Engineer: The target is a cupin type-2 domain-containing protein from Aquificaceae: MKVNLLKVPFDESRTRHTLAYDSKEARLVVFSMPPGSEVPPHTSPSRVLLYCAKGSGEFLKGKDWIAVEEGDVVACEPLEPHGMKASTPMIVVATIAPAP

The starting 74-residue minibinder is: GAAAFPFLSEEQMEEFMREMEDFDGDSDFSEMFDRIEEFVRRVIGKSPEEIEEAAQSLFGWFIEDELARLRRRR

Predicted structure:
């Protein structure tokens, strides 16, 4: 399976959630975020890596909101709070391992 | 196995799923969280910190597992 993570559906009025890959070992979920939108803090029993594939904003790691731009990856530990805020139109790839 | 939600009975999980039935992957995620937090607050008579933690875990499960499942092709 192939998907171009920079060409996923995008809506300037709301965040889009796209399932890009799904297996027992790993799941890729893509968030296409308009500026000013957010995905609130949340936790997972799995390891989650957040990749800023386009744009800029902030990723939450634990209690720290970290400024990110295109190319940045933030790795979160199991049960560690994570989340996202978009400053520009932003595409975030969440790798979830193992898949829940 | 996978972590359970020990603060929710099976009946409460069914109620939760019914309350979240109108959300999909294109919905406002802040609105989703607010509804989940309100649900957790109603069900749990615990400290604000415990409510926040429970809401974060239930919201995480919902967006990382349930919504992904609903968007999976048949």
């Amino acid at each position: 399976m192939k998907v171009n993570l920079l060409k996923v559906p995008f809506d300037e009025s709301r965040t889009r959630h796209t399932l890009a890959y799904d297996s027992k070992e790993a799941r890729l979920v893509v968030f296409s975020m308009p500026p000013g939108s957010e995905v609130p803090p949340h936790t997972s029993p799995s390891r989650v890596l957040l990749y800023c594939a386009k744009g800029s904003g902030e990723f939450l790691k634990g209690k720290d909101w970290i400024a990110v731009e295109e190319g940045d990856v933030v790795a979160c530990e199991p049960l560690e709070p994570h989340g996202m805020k978009a400053s520009t139109p932003m595409i975030v790839v969440a790798t979830i391992a193992p898949a829940p | 196995g996978a972590a359970a939600f020990p603060f929710l009975s099976e009946e409460q999980m069914e109620e939760f799923m019914r309350e979240m039935e109108d959300f999909d992957g294109d919905s406002d995620f802040s609105e989703m969280f607010d509804r989940i937090e309100e649900f957790v607050r109603r069900v749990i008579g615990k400290s604000p910190e415990e409510i926040e933690e429970a809401a974060q875990s239930l919201f995480g499960w919902f967006i990382e597992d349930e919504l992904a499942r609903l968007r999976r092709r048949r």

How does it sit?

Analyst: Binder helix 2 lays Phe29 against target His17, Phe31 and Val39. Helix 3 runs from target Pro40–Thr43 to Arg27, and the binder's loop residue Asp26 pairs with target Arg16. All structures and effects on binding here are computed, not measured.

Engineer: What does Ser30→Phe/Lys46→Gly/Pro48→Ala/Trp61→Tyr do?

Analyst: It ranks far worse. Position 30 trades a hydrogen bond to target Glu38 for packing on Glu38 and Pro40, while several contacts elsewhere vanish. The ring may be too bulky, but no replacement is isolated.

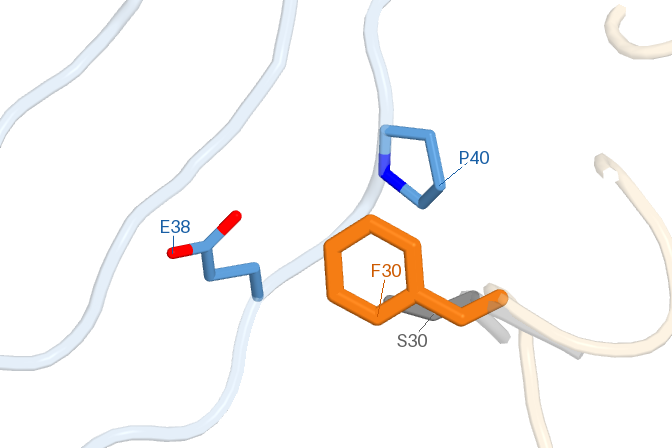
Ser30→Phe beside target Glu38 and Pro40, with the old side chain gray, the new orange and target residues blue. Each close-up shows one of several predicted models, with close polar atoms joined by dashes; some don't hold up in repeat predictions, and the text doesn't count them.

Engineer: And Phe29→Met/Gly60→Ile/Ala68→Gly?

Analyst: Far worse, with no reliable placement. Gly60 lies close to target His42 and Thr43, so isoleucine may not fit there.

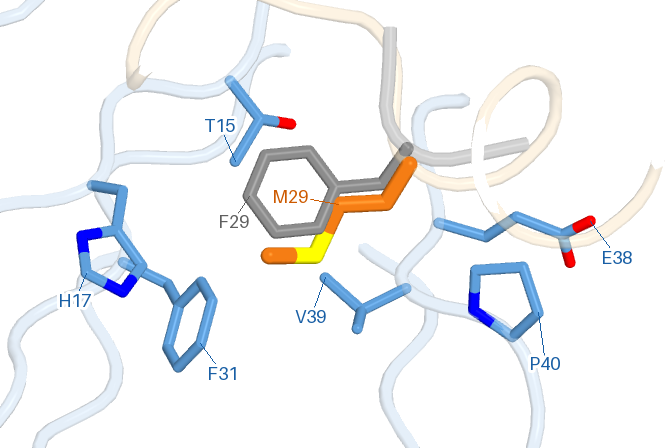
Phe29→Met, overlaid on the earlier pose, near target His17, Phe31 and Val39.

Engineer: What about Phe29→Leu/Ser57→Gly/Trp61→Arg/Glu64→Asp?

Analyst: This is predicted to diminish binding. Leu29 keeps only target Val39, and hydrogen bonds from positions 57 and 64 disappear, as does Asp26's salt bridge. The blame cannot be divided.

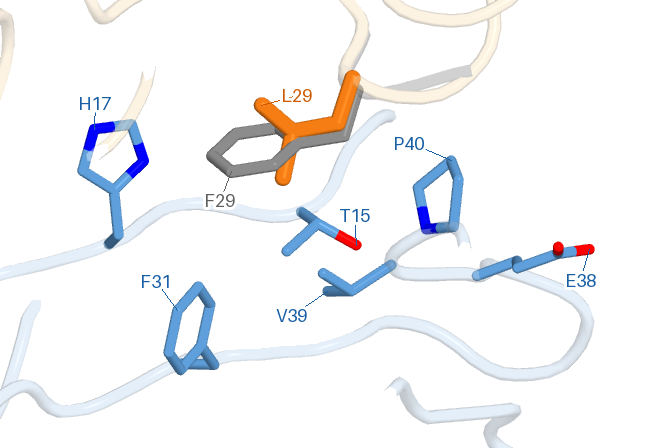
Phe29→Leu near target His17, Phe31 and Val39.

Engineer: How does Gly25→Ala/Gln56→Arg/Leu67→Tyr fare?

Analyst: It ranks worse. Arg56 preserves glutamine's contacts and Tyr67 reaches more of the target, but positions 25 and 63 lose backbone hydrogen bonds to target His17, perhaps outweighing that gain.

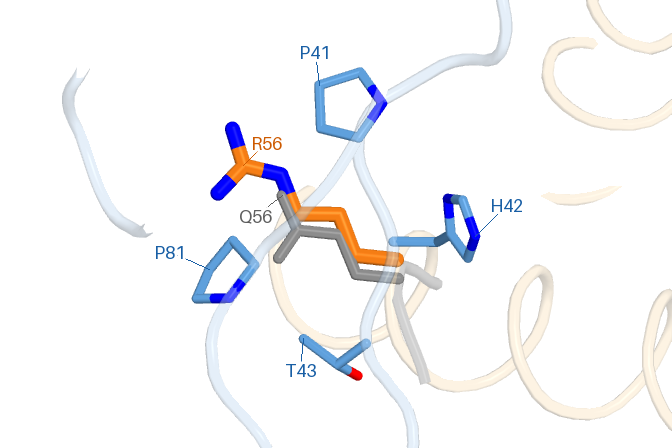
Gln56→Arg beside target Pro41, His42 and Thr43.

Engineer: And Ala3→Lys/Ser57→Ala/Ile63→Leu/Glu66→Leu?

Analyst: It ranks better and becomes the incumbent. Position 63, in helix 3, now packs against target His17 as well as His42, though it and position 57 give up hydrogen bonds. Leucine may fit those rings better. Lys3 and Leu66 make no lasting contact.

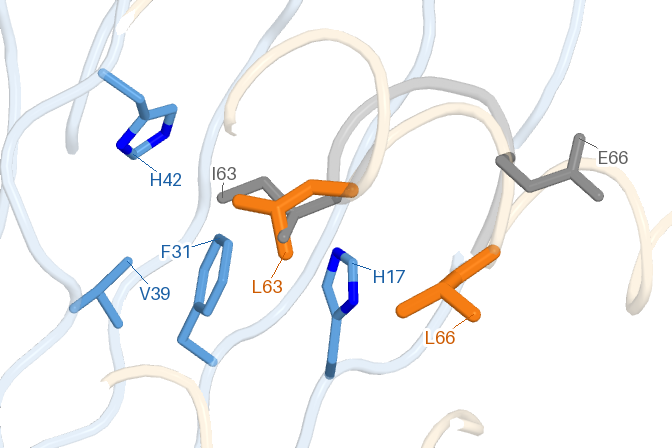
Ile63→Leu/Glu66→Leu near target His17 and His42.

Engineer: From there, Phe29→Leu/Ser30→Val/Leu63→Met?

Analyst: The ranking holds level, so the incumbent stays. Positions 29 and 63 release target His17, while Val30 settles against Glu38 and Pro40, possibly compensating.

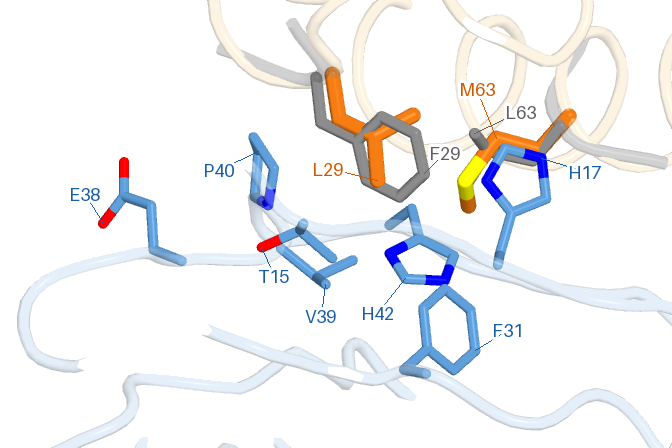
Phe29→Leu/Leu63→Met near target His17, Val39 and His42.

Engineer: What of Gln56→Leu/Ala57→Thr/Phe59→Trp/Glu64→Met?

Analyst: Predicted binding diminishes sharply, although Thr57 and Trp59 add hydrogen bonds to target Thr43 and Pro40, and Leu56 packs more widely. Met64 cannot keep glutamate's salt bridge to target Arg27, which may matter more.

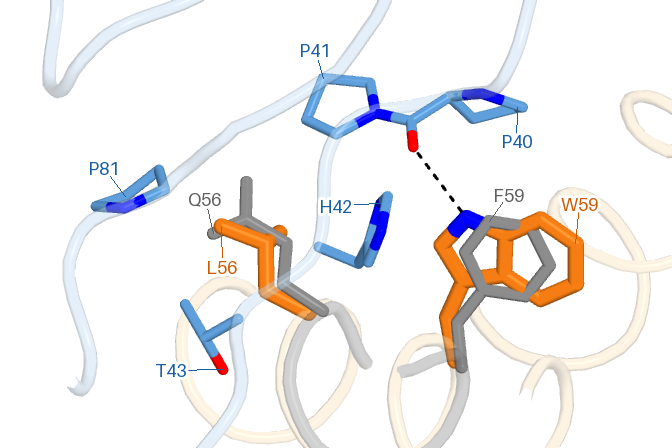
Gln56→Leu/Phe59→Trp along target Pro40–Thr43 and Pro81.

Engineer: And Val43→Lys/Ala68→Asp/Leu70→Gln?

Analyst: This is predicted to boost binding, and is the new incumbent. Late in helix 3, Asp68 gains a salt bridge to target Arg27. Gln70 hydrogen-bonds to the backbone of target His17 and Leu19, where leucine only grazed His17. Either could help, while binder Lys43 makes no steady contact.

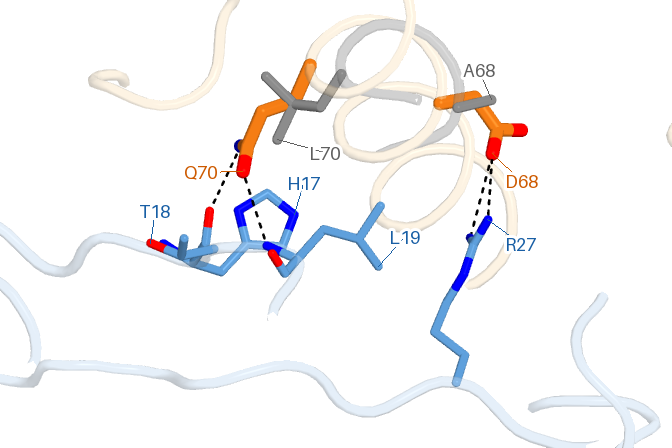
Leu70→Gln/Ala68→Asp near target His17, Leu19 and Arg27.

Engineer: What does Ser30→Val/Phe33→Tyr/Glu64→Gln bring?

Analyst: It ranks better and takes over as incumbent. Val30 packs on target Pro40, which serine hardly reached, and Tyr33 retains the ring contact there. Nonpolar surface plausibly suits that proline. Gln64 holds target Arg27 by a hydrogen bond instead of a salt bridge.

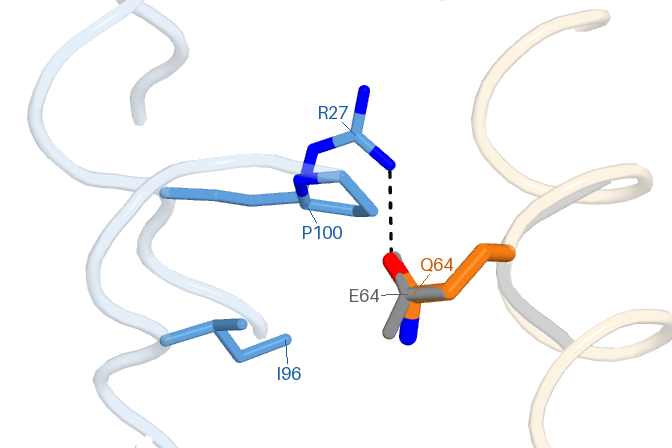
Glu64→Gln near target Arg27, Ile96 and Pro100.

Engineer: Then Phe29→Leu/Ser47→Thr/Gln64→Asp?

Analyst: Predicted binding is essentially unchanged. Asp64 forms a salt bridge with target Arg27, while Leu29 keeps Thr15 and Val39 but loses His17 and Phe31. Thr47 stays off the interface.

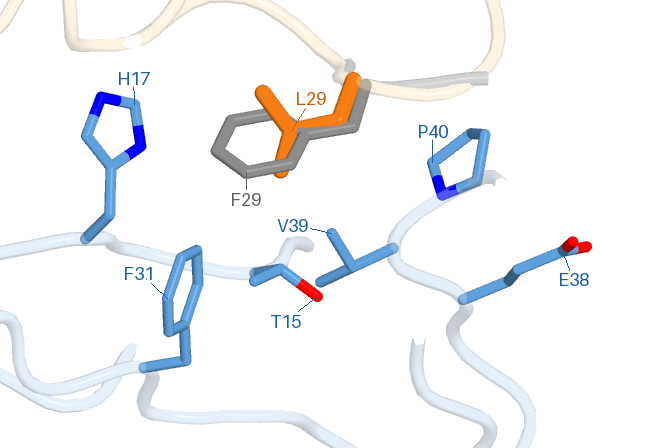
Phe29→Leu among target Thr15, His17, Phe31 and Val39.

Engineer: How about Phe29→Trp/Leu67→Phe/Gln70→Arg?

Analyst: That ranks worse. Trp29 loses target Thr15, Phe67 trades Thr18 and Leu19 for Arg27 and Phe31, and Arg70 forfeits glutamine's backbone bonds. Binder Val30 and Leu63 also shed contacts, so larger side chains may unsettle the fit.

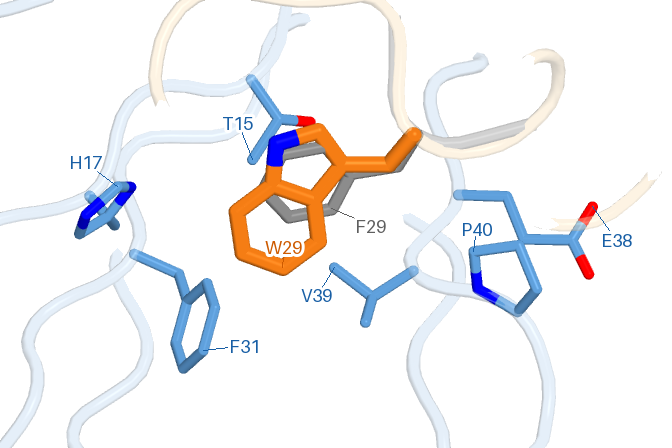
Phe29→Trp near target Thr15, His17 and Phe31.

Engineer: And Phe29→Leu/Glu38→Ser/Gln64→Glu?

Analyst: It roughly ties the incumbent. Glu64 pairs with target Arg27, Leu29 again covers less, and binder Ser38 stays clear. Position 64 apparently works charged or neutral.

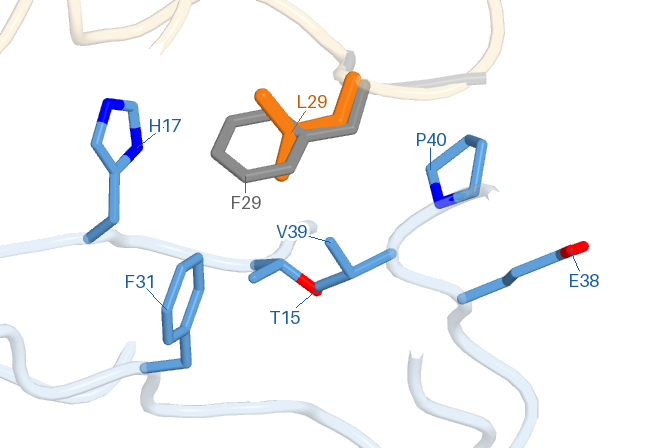
Phe29→Leu beside target Thr15 and Val39.

Engineer: What happens with Gln56→Thr/Phe59→Leu/Leu66→Ile?

Analyst: It ranks far worse, and no dependable pose emerges. The incumbent's Gln56 and Phe59 cover target Pro40–Thr43, and Leu66 now touches His17. Threonine and isoleucine branch near the backbone and might strain helix 3, but the cause is unresolved.

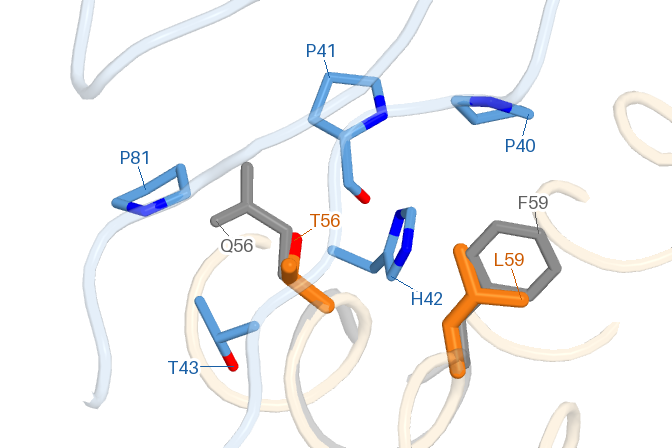
Gln56→Thr/Phe59→Leu, overlaid on the earlier pose, along target Pro40–Thr43.

Engineer: And Ala2→Met/Phe29→Leu/Gln64→Asp?

Analyst: No real change in rank. Met2 stays away from the target, Asp64 pairs with Arg27, and Leu29 loses the same ring contacts. Since both are tolerated here, their earlier poor showing probably depended on the residues accompanying them.

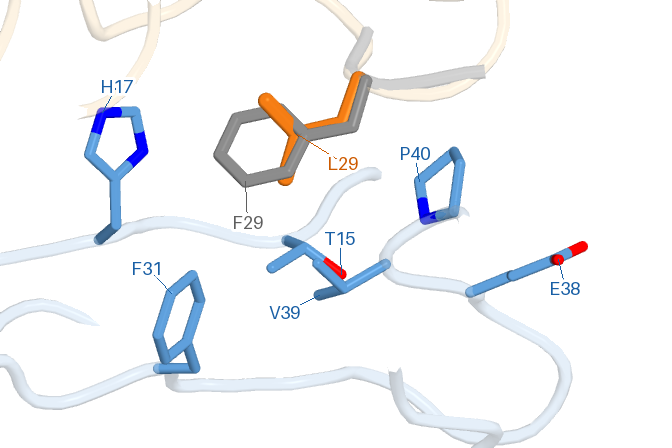
Phe29→Leu near target His17 and Phe31.

Engineer: What about Asp26→Phe/Phe29→Leu/Arg71→Ala?

Analyst: Predicted binding holds steady. Phe26 packs on target Arg16 instead of forming a salt bridge, and keeps the backbone bond to Arg14. Leu29 again packs less. Ala71 loses a salt bridge to target Asp22 but removes a positive charge beside Arg27, effects that may cancel.

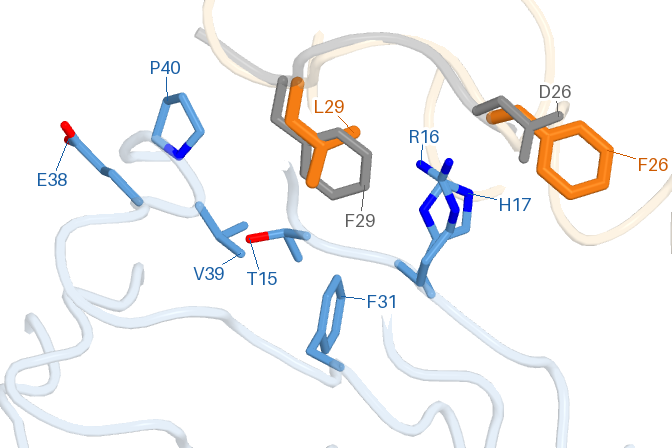
Phe29→Leu/Asp26→Phe near target Arg16, His17 and Val39.

Engineer: And Ala2→Phe/Phe59→Met/Arg71→Ile?

Analyst: It ranks about the same. Met59 keeps target His42 but releases Pro40, and Phe2 makes no lasting contact. Ile71 retains the packing on target Leu19 without either charge interaction.

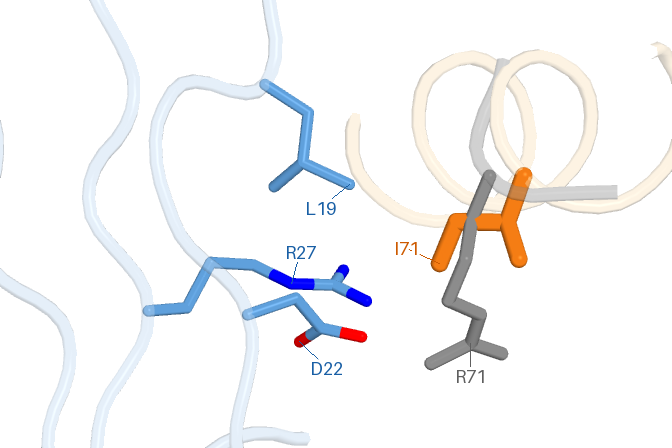
Arg71→Ile near target Leu19, Asp22 and Arg27.

Engineer: How does Ala2→Met/Asp68→Glu/Arg71→Ala do?

Analyst: The incumbent is matched, and stays. Glu68 keeps the salt bridge to target Arg27 and adds packing, while Ala71 only brushes Leu19. Binder Gln70 loses its backbone bonds, suggesting they are not indispensable.

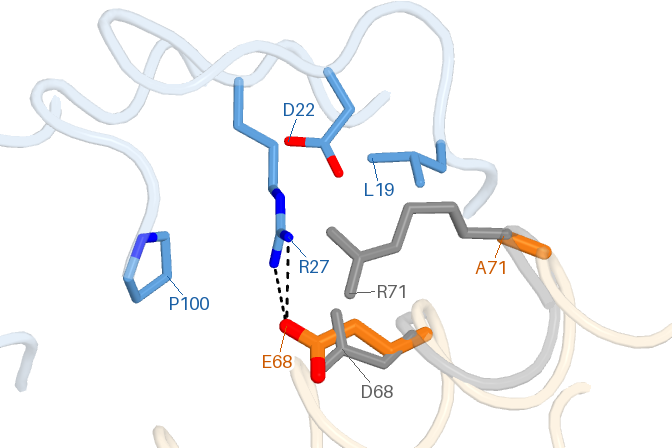
Arg71→Ala/Asp68→Glu near target Leu19, Asp22 and Arg27.

Engineer: And Asp26→Arg/Phe29→Tyr/Leu63→Lys?

Analyst: It is predicted to diminish binding greatly, leaving no trustworthy pose. Arg26 would face the like-charged target Arg16, while Tyr29 and Lys63 would put polar groups into the packing around His17. Any could be responsible.

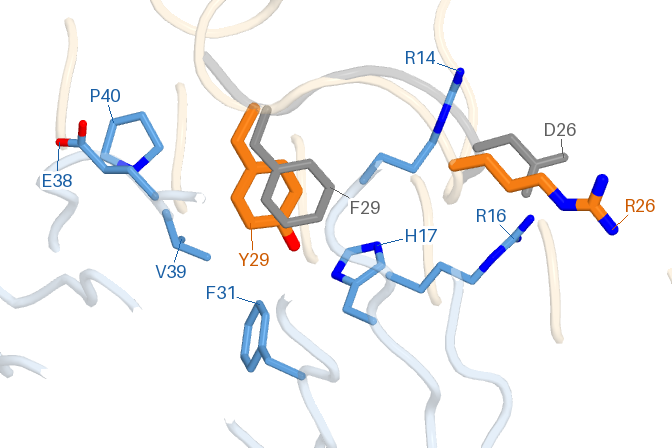
Phe29→Tyr/Asp26→Arg, overlaid on the earlier pose, near target Arg16, His17 and Phe31.

Engineer: What of Val30→Ile/Phe59→Tyr/Asp68→Asn?

Analyst: The ranking barely moves. Ile30 adds target Glu38 to its Pro40 contact, and Tyr59 packs as phenylalanine did. Asn68 hydrogen-bonds to target Arg27, so a charge seems optional there.

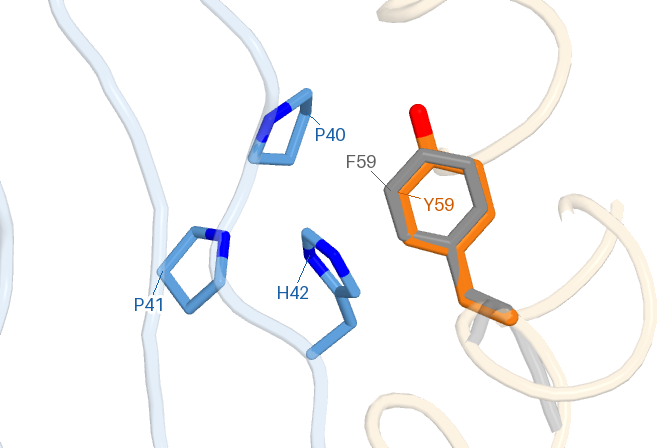
Phe59→Tyr beside target Pro40, Pro41 and His42.

Engineer: Which design comes out best?

Analyst: The incumbent, which ranks far better than the start and has a confidently predicted interface. It carries Ala3→Lys/Ser57→Ala/Ile63→Leu/Glu66→Leu, then Val43→Lys/Ala68→Asp/Leu70→Gln, then Ser30→Val/Phe33→Tyr/Glu64→Gln.

Its sequence is: GAKAFPFLSEEQMEEFMREMEDFDGDSDFVEMYDRIEEFVRRKIGKSPEEIEEAAQALFGWFLQDLLDRQRRRR

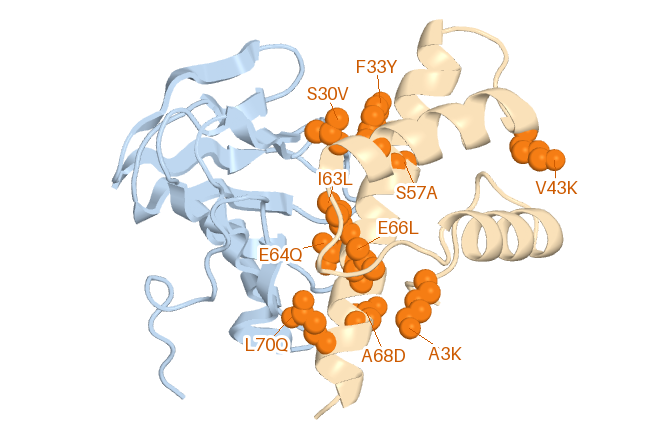
The final complex, target pale blue and binder pale orange, with side chains that differ from the start as orange spheres.

Engineer: So what does this target want?

Analyst: The predictions favor nonpolar packing around target His17, from phenylalanine or leucine at binder position 29 and leucines at 63, 66 and 67. Target Pro40–Thr43 suits valine or isoleucine at 30, a ring at 33, glutamine at 56, and phenylalanine, tyrosine or methionine at 59. Target Arg27 favors acids or amides at 64 and 68. Gln70 can bond to the target's backbone, and position 71 is permissive.

Because replacements came in groups, the cautions are inferences. The predictions argue against large rings at 30 and 67, tryptophan at 29 or 59, bulk at 60, positive charge at 26 or 63, and a nonpolar residue at 64.